Nanobody designs against a Lactobacillus mucin binding domain-containing protein

The target, a mucin binding domain-containing protein from Lactobacillus, was represented by this sequence: MSLFSRKKKVVINYVDLDEDKKIITSTGEIIGKAGKAVDYSSADELKKLADQGYKLSYNEYDPTGSAPAFSNESLYTYTISLKHDTEELDHADANLGITKKRS

The starting binder was this nanobody: QLQLVESGGGLVQAGGSMRLSCAASGSISGYNMGWHRQAPGKQRELVAAIQFDVTIYDDSVKGRFTISRDNTKNTVYLQMNSLKVEDTAVYYCARKDIGGDAYWYYWGQGTQVTVSS

The two are predicted to dock like this:
Amino acid sequence: MSLFSRKKKVVINYVDLDEDKKIITSTGEIIGKAGKAVDYSSADELKKLADQGYKLSYNEYDPTGSAPAFSNESLYTYTISLKHDTEELDHADANLGITKKRS
Amino acid sequence: QLQLVESGGGLVQAGGSMRLSCAASGSISGYNMGWHRQAPGKQRELVAAIQFDVTIYDDSVKGRFTISRDNTKNTVYLQMNSLKVEDTAVYYCARKDIGGDAYWYYWGQGTQVTVSS
């Protein structure tokens, strides 16, 4: 029984601000020790989401590209928020191209 | 405005069980829902969180507490088993929301849990 060996836990959640803050995806638990860097980078997921038409709005987790360390908090959830252009997420451009350009 | 109302707290003997409920005035589906607690003289701390099918627990409660939800009732639960005196705290239900440049919480008013030895 040692309280000094307790693991710290984080979860990183990606939310869609344009869908009433609905979660797009989540990492689940990432476990480590206070003072150690969290072993996760948002870069790959953000690239995938950008390819889907999402735009980064707020990155609580690694805004400068460097992962934070696990803090003394035993449990913490990080949020990365995104917006989307409905036209970019909607593949109906081919169907709507007939009416797009009216001036 | 989202409102969260906790219930189910009270006095319980060590080793006992208690179930907390958090009724929301709006949808909880897909949101980051959590139970936090604040013991006397301590800062409020996250105890358990649930989002979709992912749950996360503080190590001090893992295996004893279970967070769950019923989206059709907009209700989050905390089942607390094998309670210890150190679990004594005010327990708060929370929803963590995010905006375009910030995050914030909606908080309930809290429910007192007192574990007697």

The site lay mostly on target strands, spanning Lys9 to Glu29, Ser57 to Glu60 and Ser74 to Ser81, and mixed hydrophobic, hydroxyl-bearing and charged side chains. Numbering is sequential along each chain, not an antibody scheme. All structures and binding outcomes were predicted from modelled complexes, not measured.

Trial 1 combined Asn32Val, Phe52Val, Val54Asn and Asp97Tyr. Asn32 had hydrogen-bonded to target Thr77 and Phe52 had rested against target Ile23; the others had no steady partner. Predicted affinity decreased. The variant could not be placed reliably, though valine's inability to keep the Thr77 bond may have contributed.

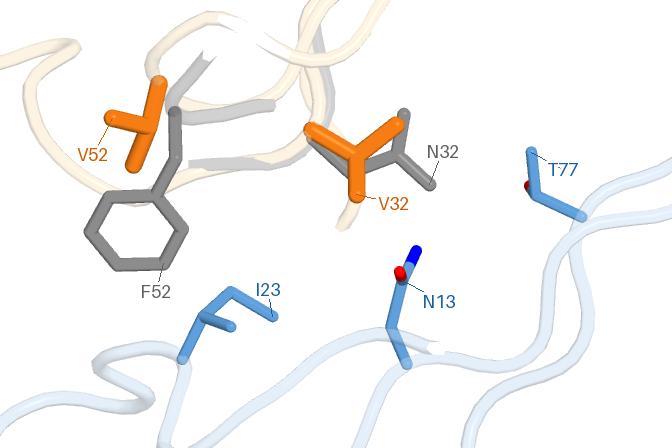
Phe52Val and Asn32Val overlaid on the earlier pose, with old side chains gray, new ones orange, and target Asn13, Ile23 and Thr77 blue. The close-ups each come from a single predicted structure, whose polar contacts are dashed; a bond that most other predictions lack is treated as absent in the text.

Trial 2 made Val54Asn, Ile56Leu, Ile98Gly and Tyr103Pro. Val54 had been free, while Ile56 contacted target Val11, Glu29 and Leu75, Ile98 target Tyr58 and Thr79, and Tyr103 target Glu60 and Tyr76. The set was computed to be unfavorable. No dependable pose emerged to show which edit mattered.

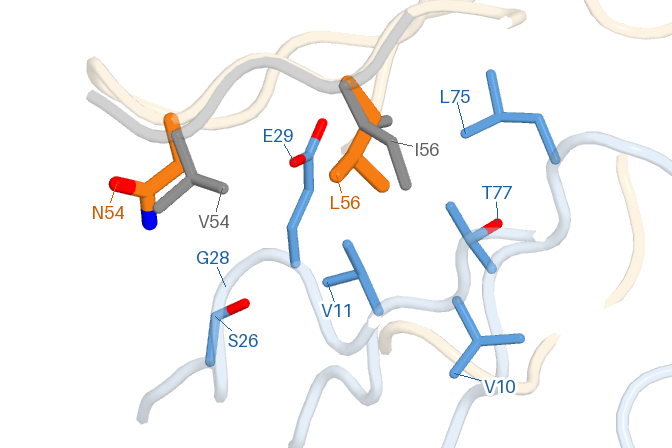
Ile56Leu and Val54Asn overlaid near target Val11, Ser26, Glu29 and Leu75.

Trial 3 tried Ile56Trp alone, at the contact with target Val11, Glu29 and Leu75. The modelled interaction got weaker, leaving the starting design as the running best. The new pose was uncertain, but the indole ring was plausibly too bulky for this patch.

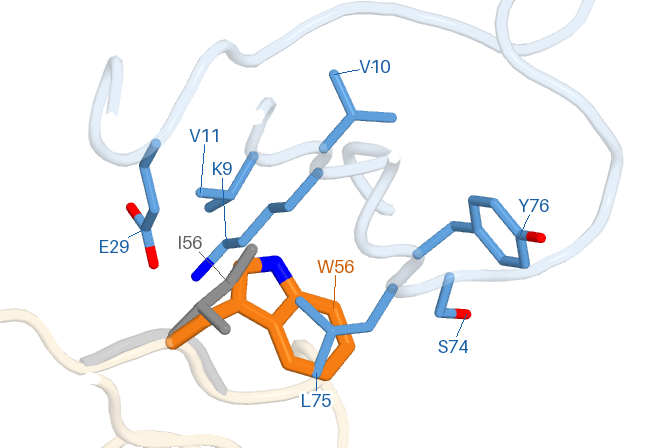
Ile56Trp overlaid near target Val11, Glu29 and Leu75.

Trial 4 paired Ile98Phe with Tyr103Pro in CDR3. Ile98 had lain against target Tyr58 and Thr79, while Tyr103 met target Glu60 and hydrogen-bonded to target Tyr76. Predicted affinity was about the same, and neither edit was kept. Phe98 contacted target Lys21 and Thr79, and Pro103 only grazed target Tyr76, suggesting that the tyrosine's contacts were dispensable or compensated.

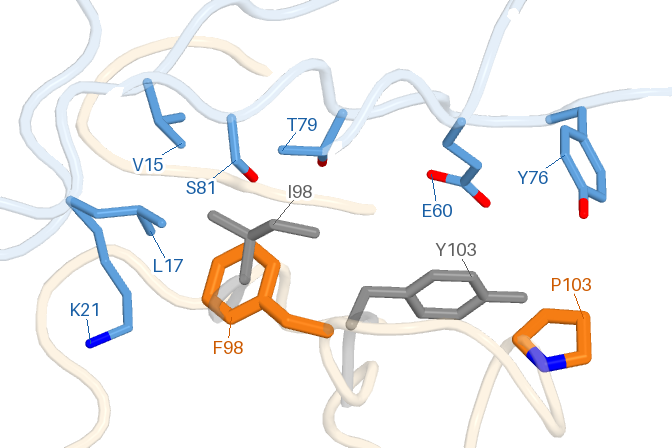
Ile98Phe and Tyr103Pro with target Lys21, Glu60, Tyr76 and Thr79.

Trial 5 made Gly100Val, Ala102Gly, Tyr103Pro and Trp104Asn in CDR3. Gly100 had brushed target Ser57 and Tyr58, Ala102 had brushed that same tyrosine, Tyr103 had engaged target Glu60 and Tyr76, and Trp104 had no steady partner. The set was predicted to boost binding and became the running best. The new residues made faint contacts at most, which did not explain the gain; a change in loop shape was one possibility.

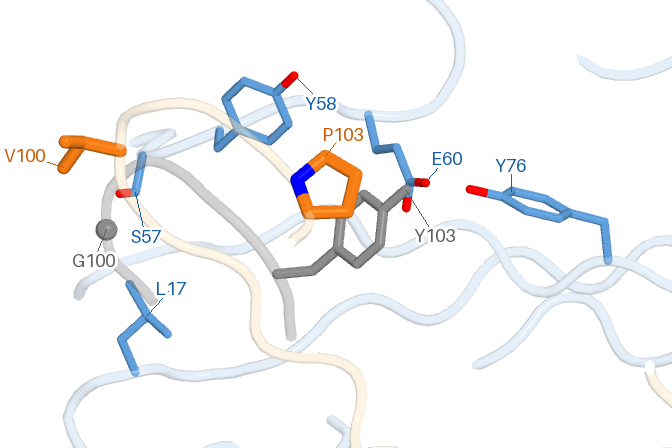
Tyr103Pro and Gly100Val with target Ser57, Tyr58, Glu60 and Tyr76.

Trial 6 made Phe52Ser in CDR2, where the ring now lay across target Lys21, Lys22 and Ile23. Predicted affinity increased, and the edit was carried forward. Ser52 retained only the Ile23 contact, and binder Ile56 drew away from target Val10 and Glu29. Lost contacts hardly explain a gain, but a small polar residue may have suited this charged stretch better.

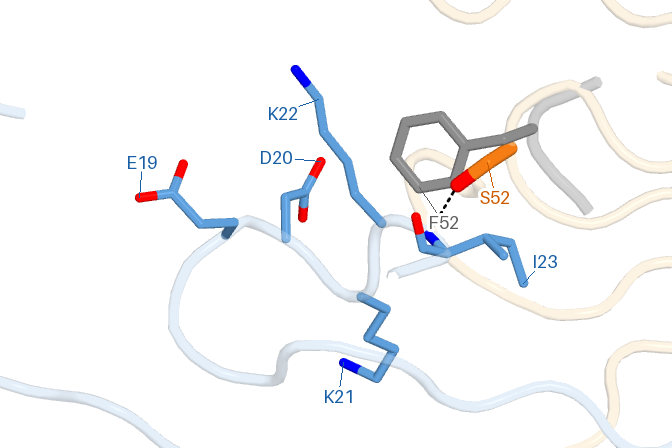
Phe52Ser with target Lys21, Lys22 and Ile23.

Trial 7 combined Gly30Gln, Asn32Gln, Gly99Leu and Tyr105Lys. The old contacts were all light: Gly30 with target Asp20 and Lys21, and the others with target Thr77, Tyr58 and Tyr76, respectively. The set was expected to reduce affinity greatly. Gln30 met target Asp20 and Gln32 hydrogen-bonded to target Thr77, but binder Ser29 and Tyr31 let go of target Asp20 and Lys21. Binder Asp59 also neared the like-charged target Glu29, and these costs may have outweighed the additions.

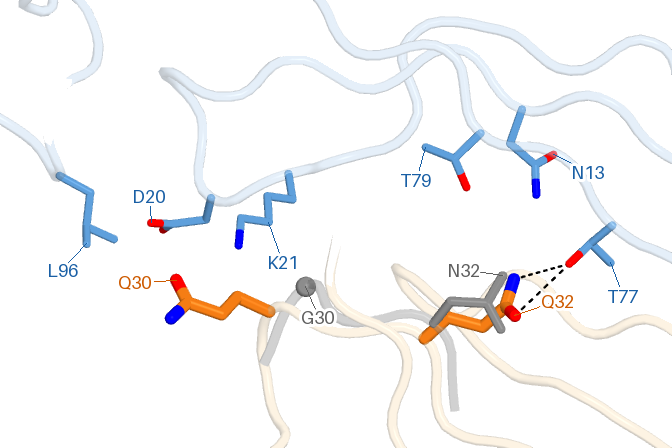
Gly30Gln and Asn32Gln with target Asp20, Lys21 and Thr77.

Trial 8 paired Val54Gln with Lys96Leu. Val54 had leaned on target Ile23, while Lys96 in CDR3 formed a salt bridge to target Glu60 and hydrogen bonds to target Tyr76 and the Thr77 backbone. The modelled interaction got much weaker. No trustworthy pose remained, perhaps because leucine could supply none of those polar links.

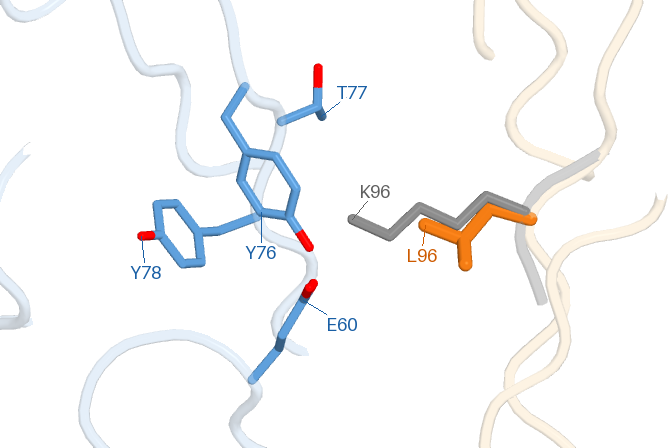
Lys96Leu overlaid near target Glu60, Tyr76 and Thr77.

Trial 9 made Gln51Met and Pro103His. Gln51 in CDR2 had sat against target Ile23, and Pro103 had skimmed target Glu60 and Tyr76. The pair was computed to be strongly unfavorable. With the placement uncertain, the cause stayed unresolved.

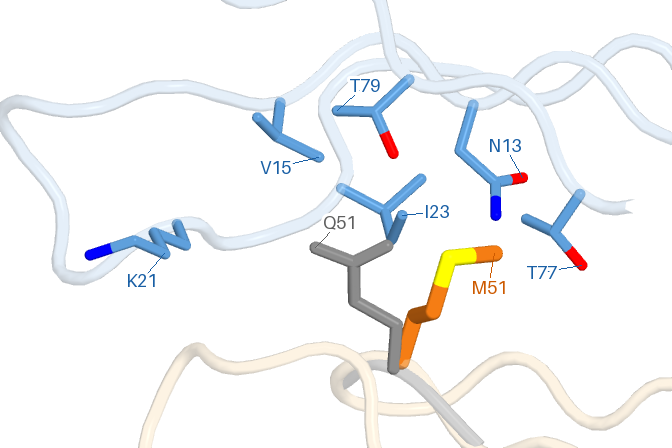
Gln51Met overlaid near target Asn13 and Ile23.

Trial 10 made Lys96Met alone, replacing the partner of target Glu60, Tyr76 and Thr77. Predicted affinity decreased sharply, and no reliable pose was found. Methionine has similar reach without the charge, which pointed to lysine's ammonium group as the important feature.

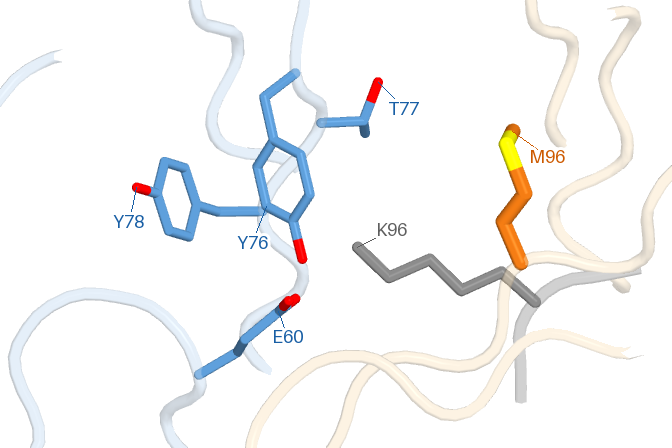
Lys96Met overlaid near target Glu60, Tyr76 and Thr77.

Trial 11 tried Lys96Tyr at the same polar contact with target Glu60, Tyr76 and Thr77. It was predicted to diminish binding greatly. The pose was again unsettled; a hydroxyl on a rigid ring apparently could not stand in for a flexible cation.

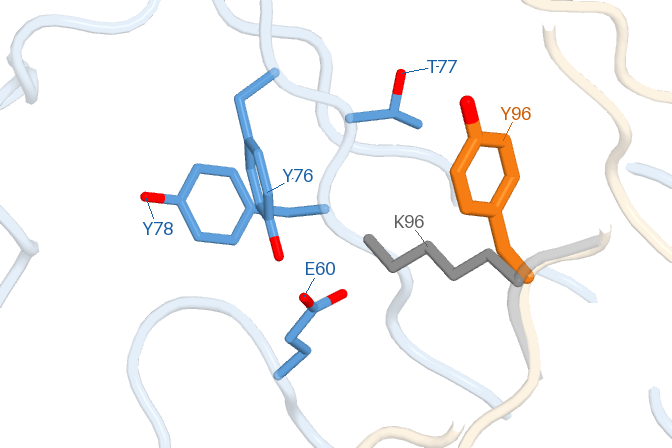
Lys96Tyr overlaid near target Glu60, Tyr76 and Thr77.

Trial 12 combined Gly30Ile, Tyr31His, Ser52Asn and Pro103Leu. Tyr31 and Ser52 had rested on target Lys21 and Ile23, respectively, while Gly30 grazed target Asp20 and Lys21, and Pro103 target Glu60 and Tyr76. The modelled interaction became far weaker. Without a credible pose, no single edit could be blamed.

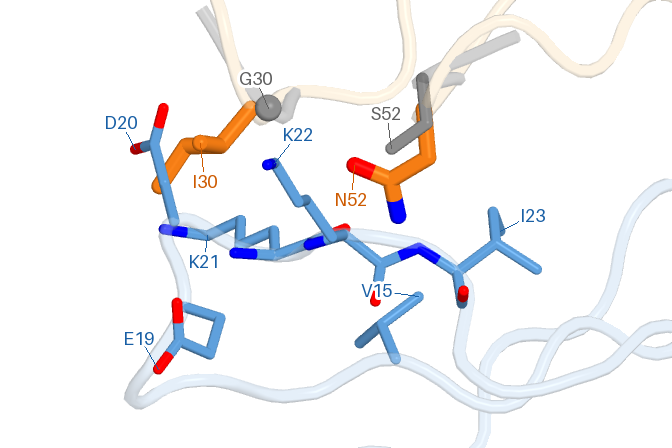
Ser52Asn and Gly30Ile overlaid near target Asp20, Lys21 and Ile23.

Trial 13 made Gly30Asp, Asp58Tyr, Gly99Phe and Tyr105Ile. In order, the old residues had lightly touched target Asp20 and Lys21, Ser74 and Leu75, Tyr58, and Tyr76. A large decrease in affinity was predicted. The complex was too uncertain to separate the effects of charge and bulk.

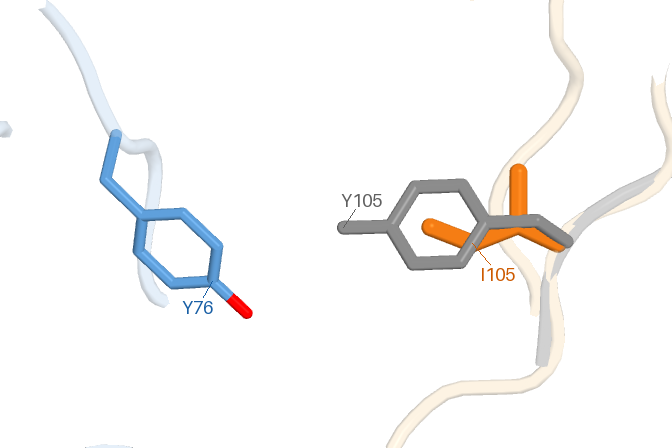
Tyr105Ile overlaid near target Tyr76.

Trial 14 isolated Gly30Asp in CDR1, beside target Asp20 and Lys21. It was computed to be highly unfavorable. Although the pose was unreliable, repulsion from target Asp20 was a reasonable inference, and it may also have affected the preceding trial.

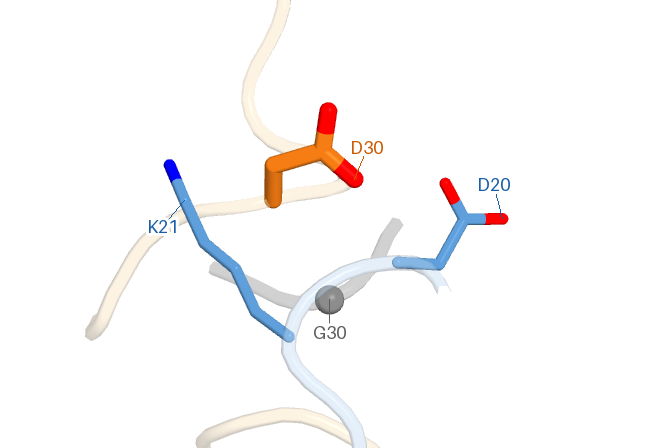
Gly30Asp with target Asp20 and Lys21.

Trial 15 made the reversion Val100Gly, where valine had just reached target Tyr58. Predicted affinity was essentially unchanged, and Val100 stayed. Glycine had no steady partner, and binder Ile98 lost its contact with target Thr79. The valine therefore seemed unnecessary for the gain in trial 5.

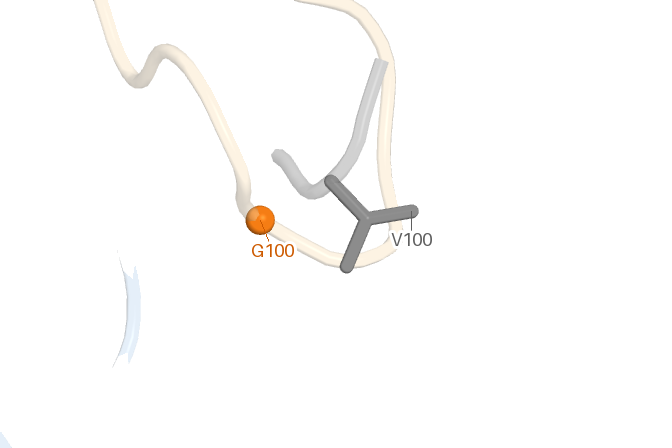
Val100Gly with the old binder overlaid on the new pose and no target residue close enough to draw.

Trial 16 made Tyr31Arg in CDR1, where the ring had lain against target Lys21. This was expected to reduce affinity severely. No convincing pose resulted, plausibly because a positive charge had replaced an aromatic surface next to that lysine.

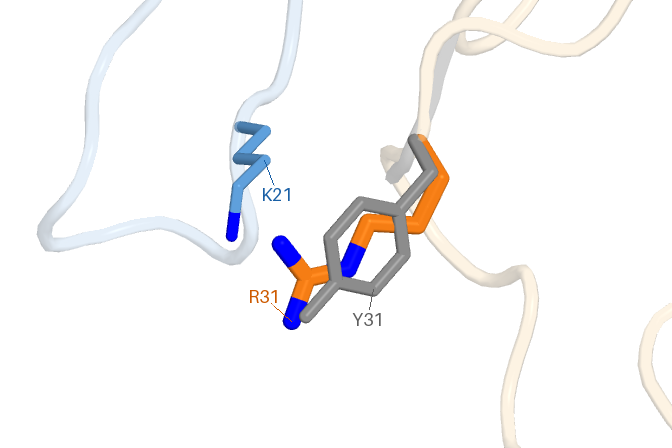
Tyr31Arg overlaid near target Lys21.

Trial 17 paired Gly30Asn with Ile98Val. Gly30 had skimmed target Asp20 and Lys21, and Ile98 had pressed against target Tyr58 and Thr79. Predicted affinity increased greatly, and both edits were kept. Asn30 hydrogen-bonded to the target Asp20 backbone and nestled against target Asp20, Lys21 and Lys22, although binder Ser29 lost its own bond to Asp20. Val98 retained isoleucine's partners, and binder Ile56 added contacts with target Lys9, Val10 and Glu29. A short neutral amide may have fitted where aspartate's charge did not, but neither edit was tested alone.

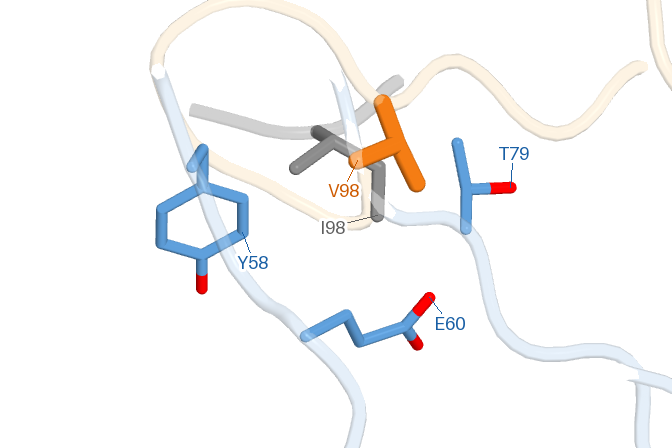
Ile98Val with target Tyr58, Glu60 and Thr79.

The overall best design came from trial 17 and was predicted to bind far more strongly than the start. It carried Gly30Asn, Phe52Ser, Ile98Val, Gly100Val, Ala102Gly, Tyr103Pro and Trp104Asn.

Its sequence was: QLQLVESGGGLVQAGGSMRLSCAASGSISNYNMGWHRQAPGKQRELVAAIQSDVTIYDDSVKGRFTISRDNTKNTVYLQMNSLKVEDTAVYYCARKDVGVDGPNYYWGQGTQVTVSS

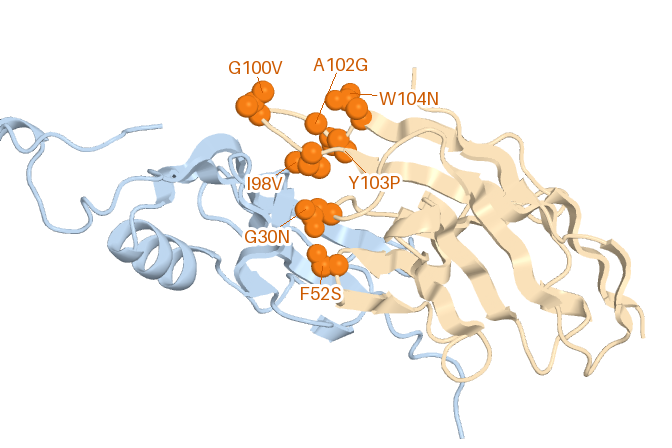
The final complex, with the target pale blue, the binder pale orange and side chains differing from the start as orange spheres.

The predictions most clearly favored lysine at binder position 96, bridging to target Glu60 and hydrogen-bonding to target Tyr76 and Thr77. They also favored aromatic Tyr31 against target Lys21, small polar Ser52 against target Ile23, and branched Ile56 over target Val11 and Leu75. Binder Asn30 beside target Asp20 and Val98 on target Tyr58 and Thr79 were favored as a pair, and the other CDR3 edits as a group. In the final model, binder Asn32, Gln51, Asp58 and Asp59 added polar links to target Thr77, Asn13, Ser74 and Lys9, respectively, though none was tested singly. On the binder, the predictions argued against an uncharged residue at 96, an acid at 30, arginine at 31, and large aromatic rings at 52 or 56.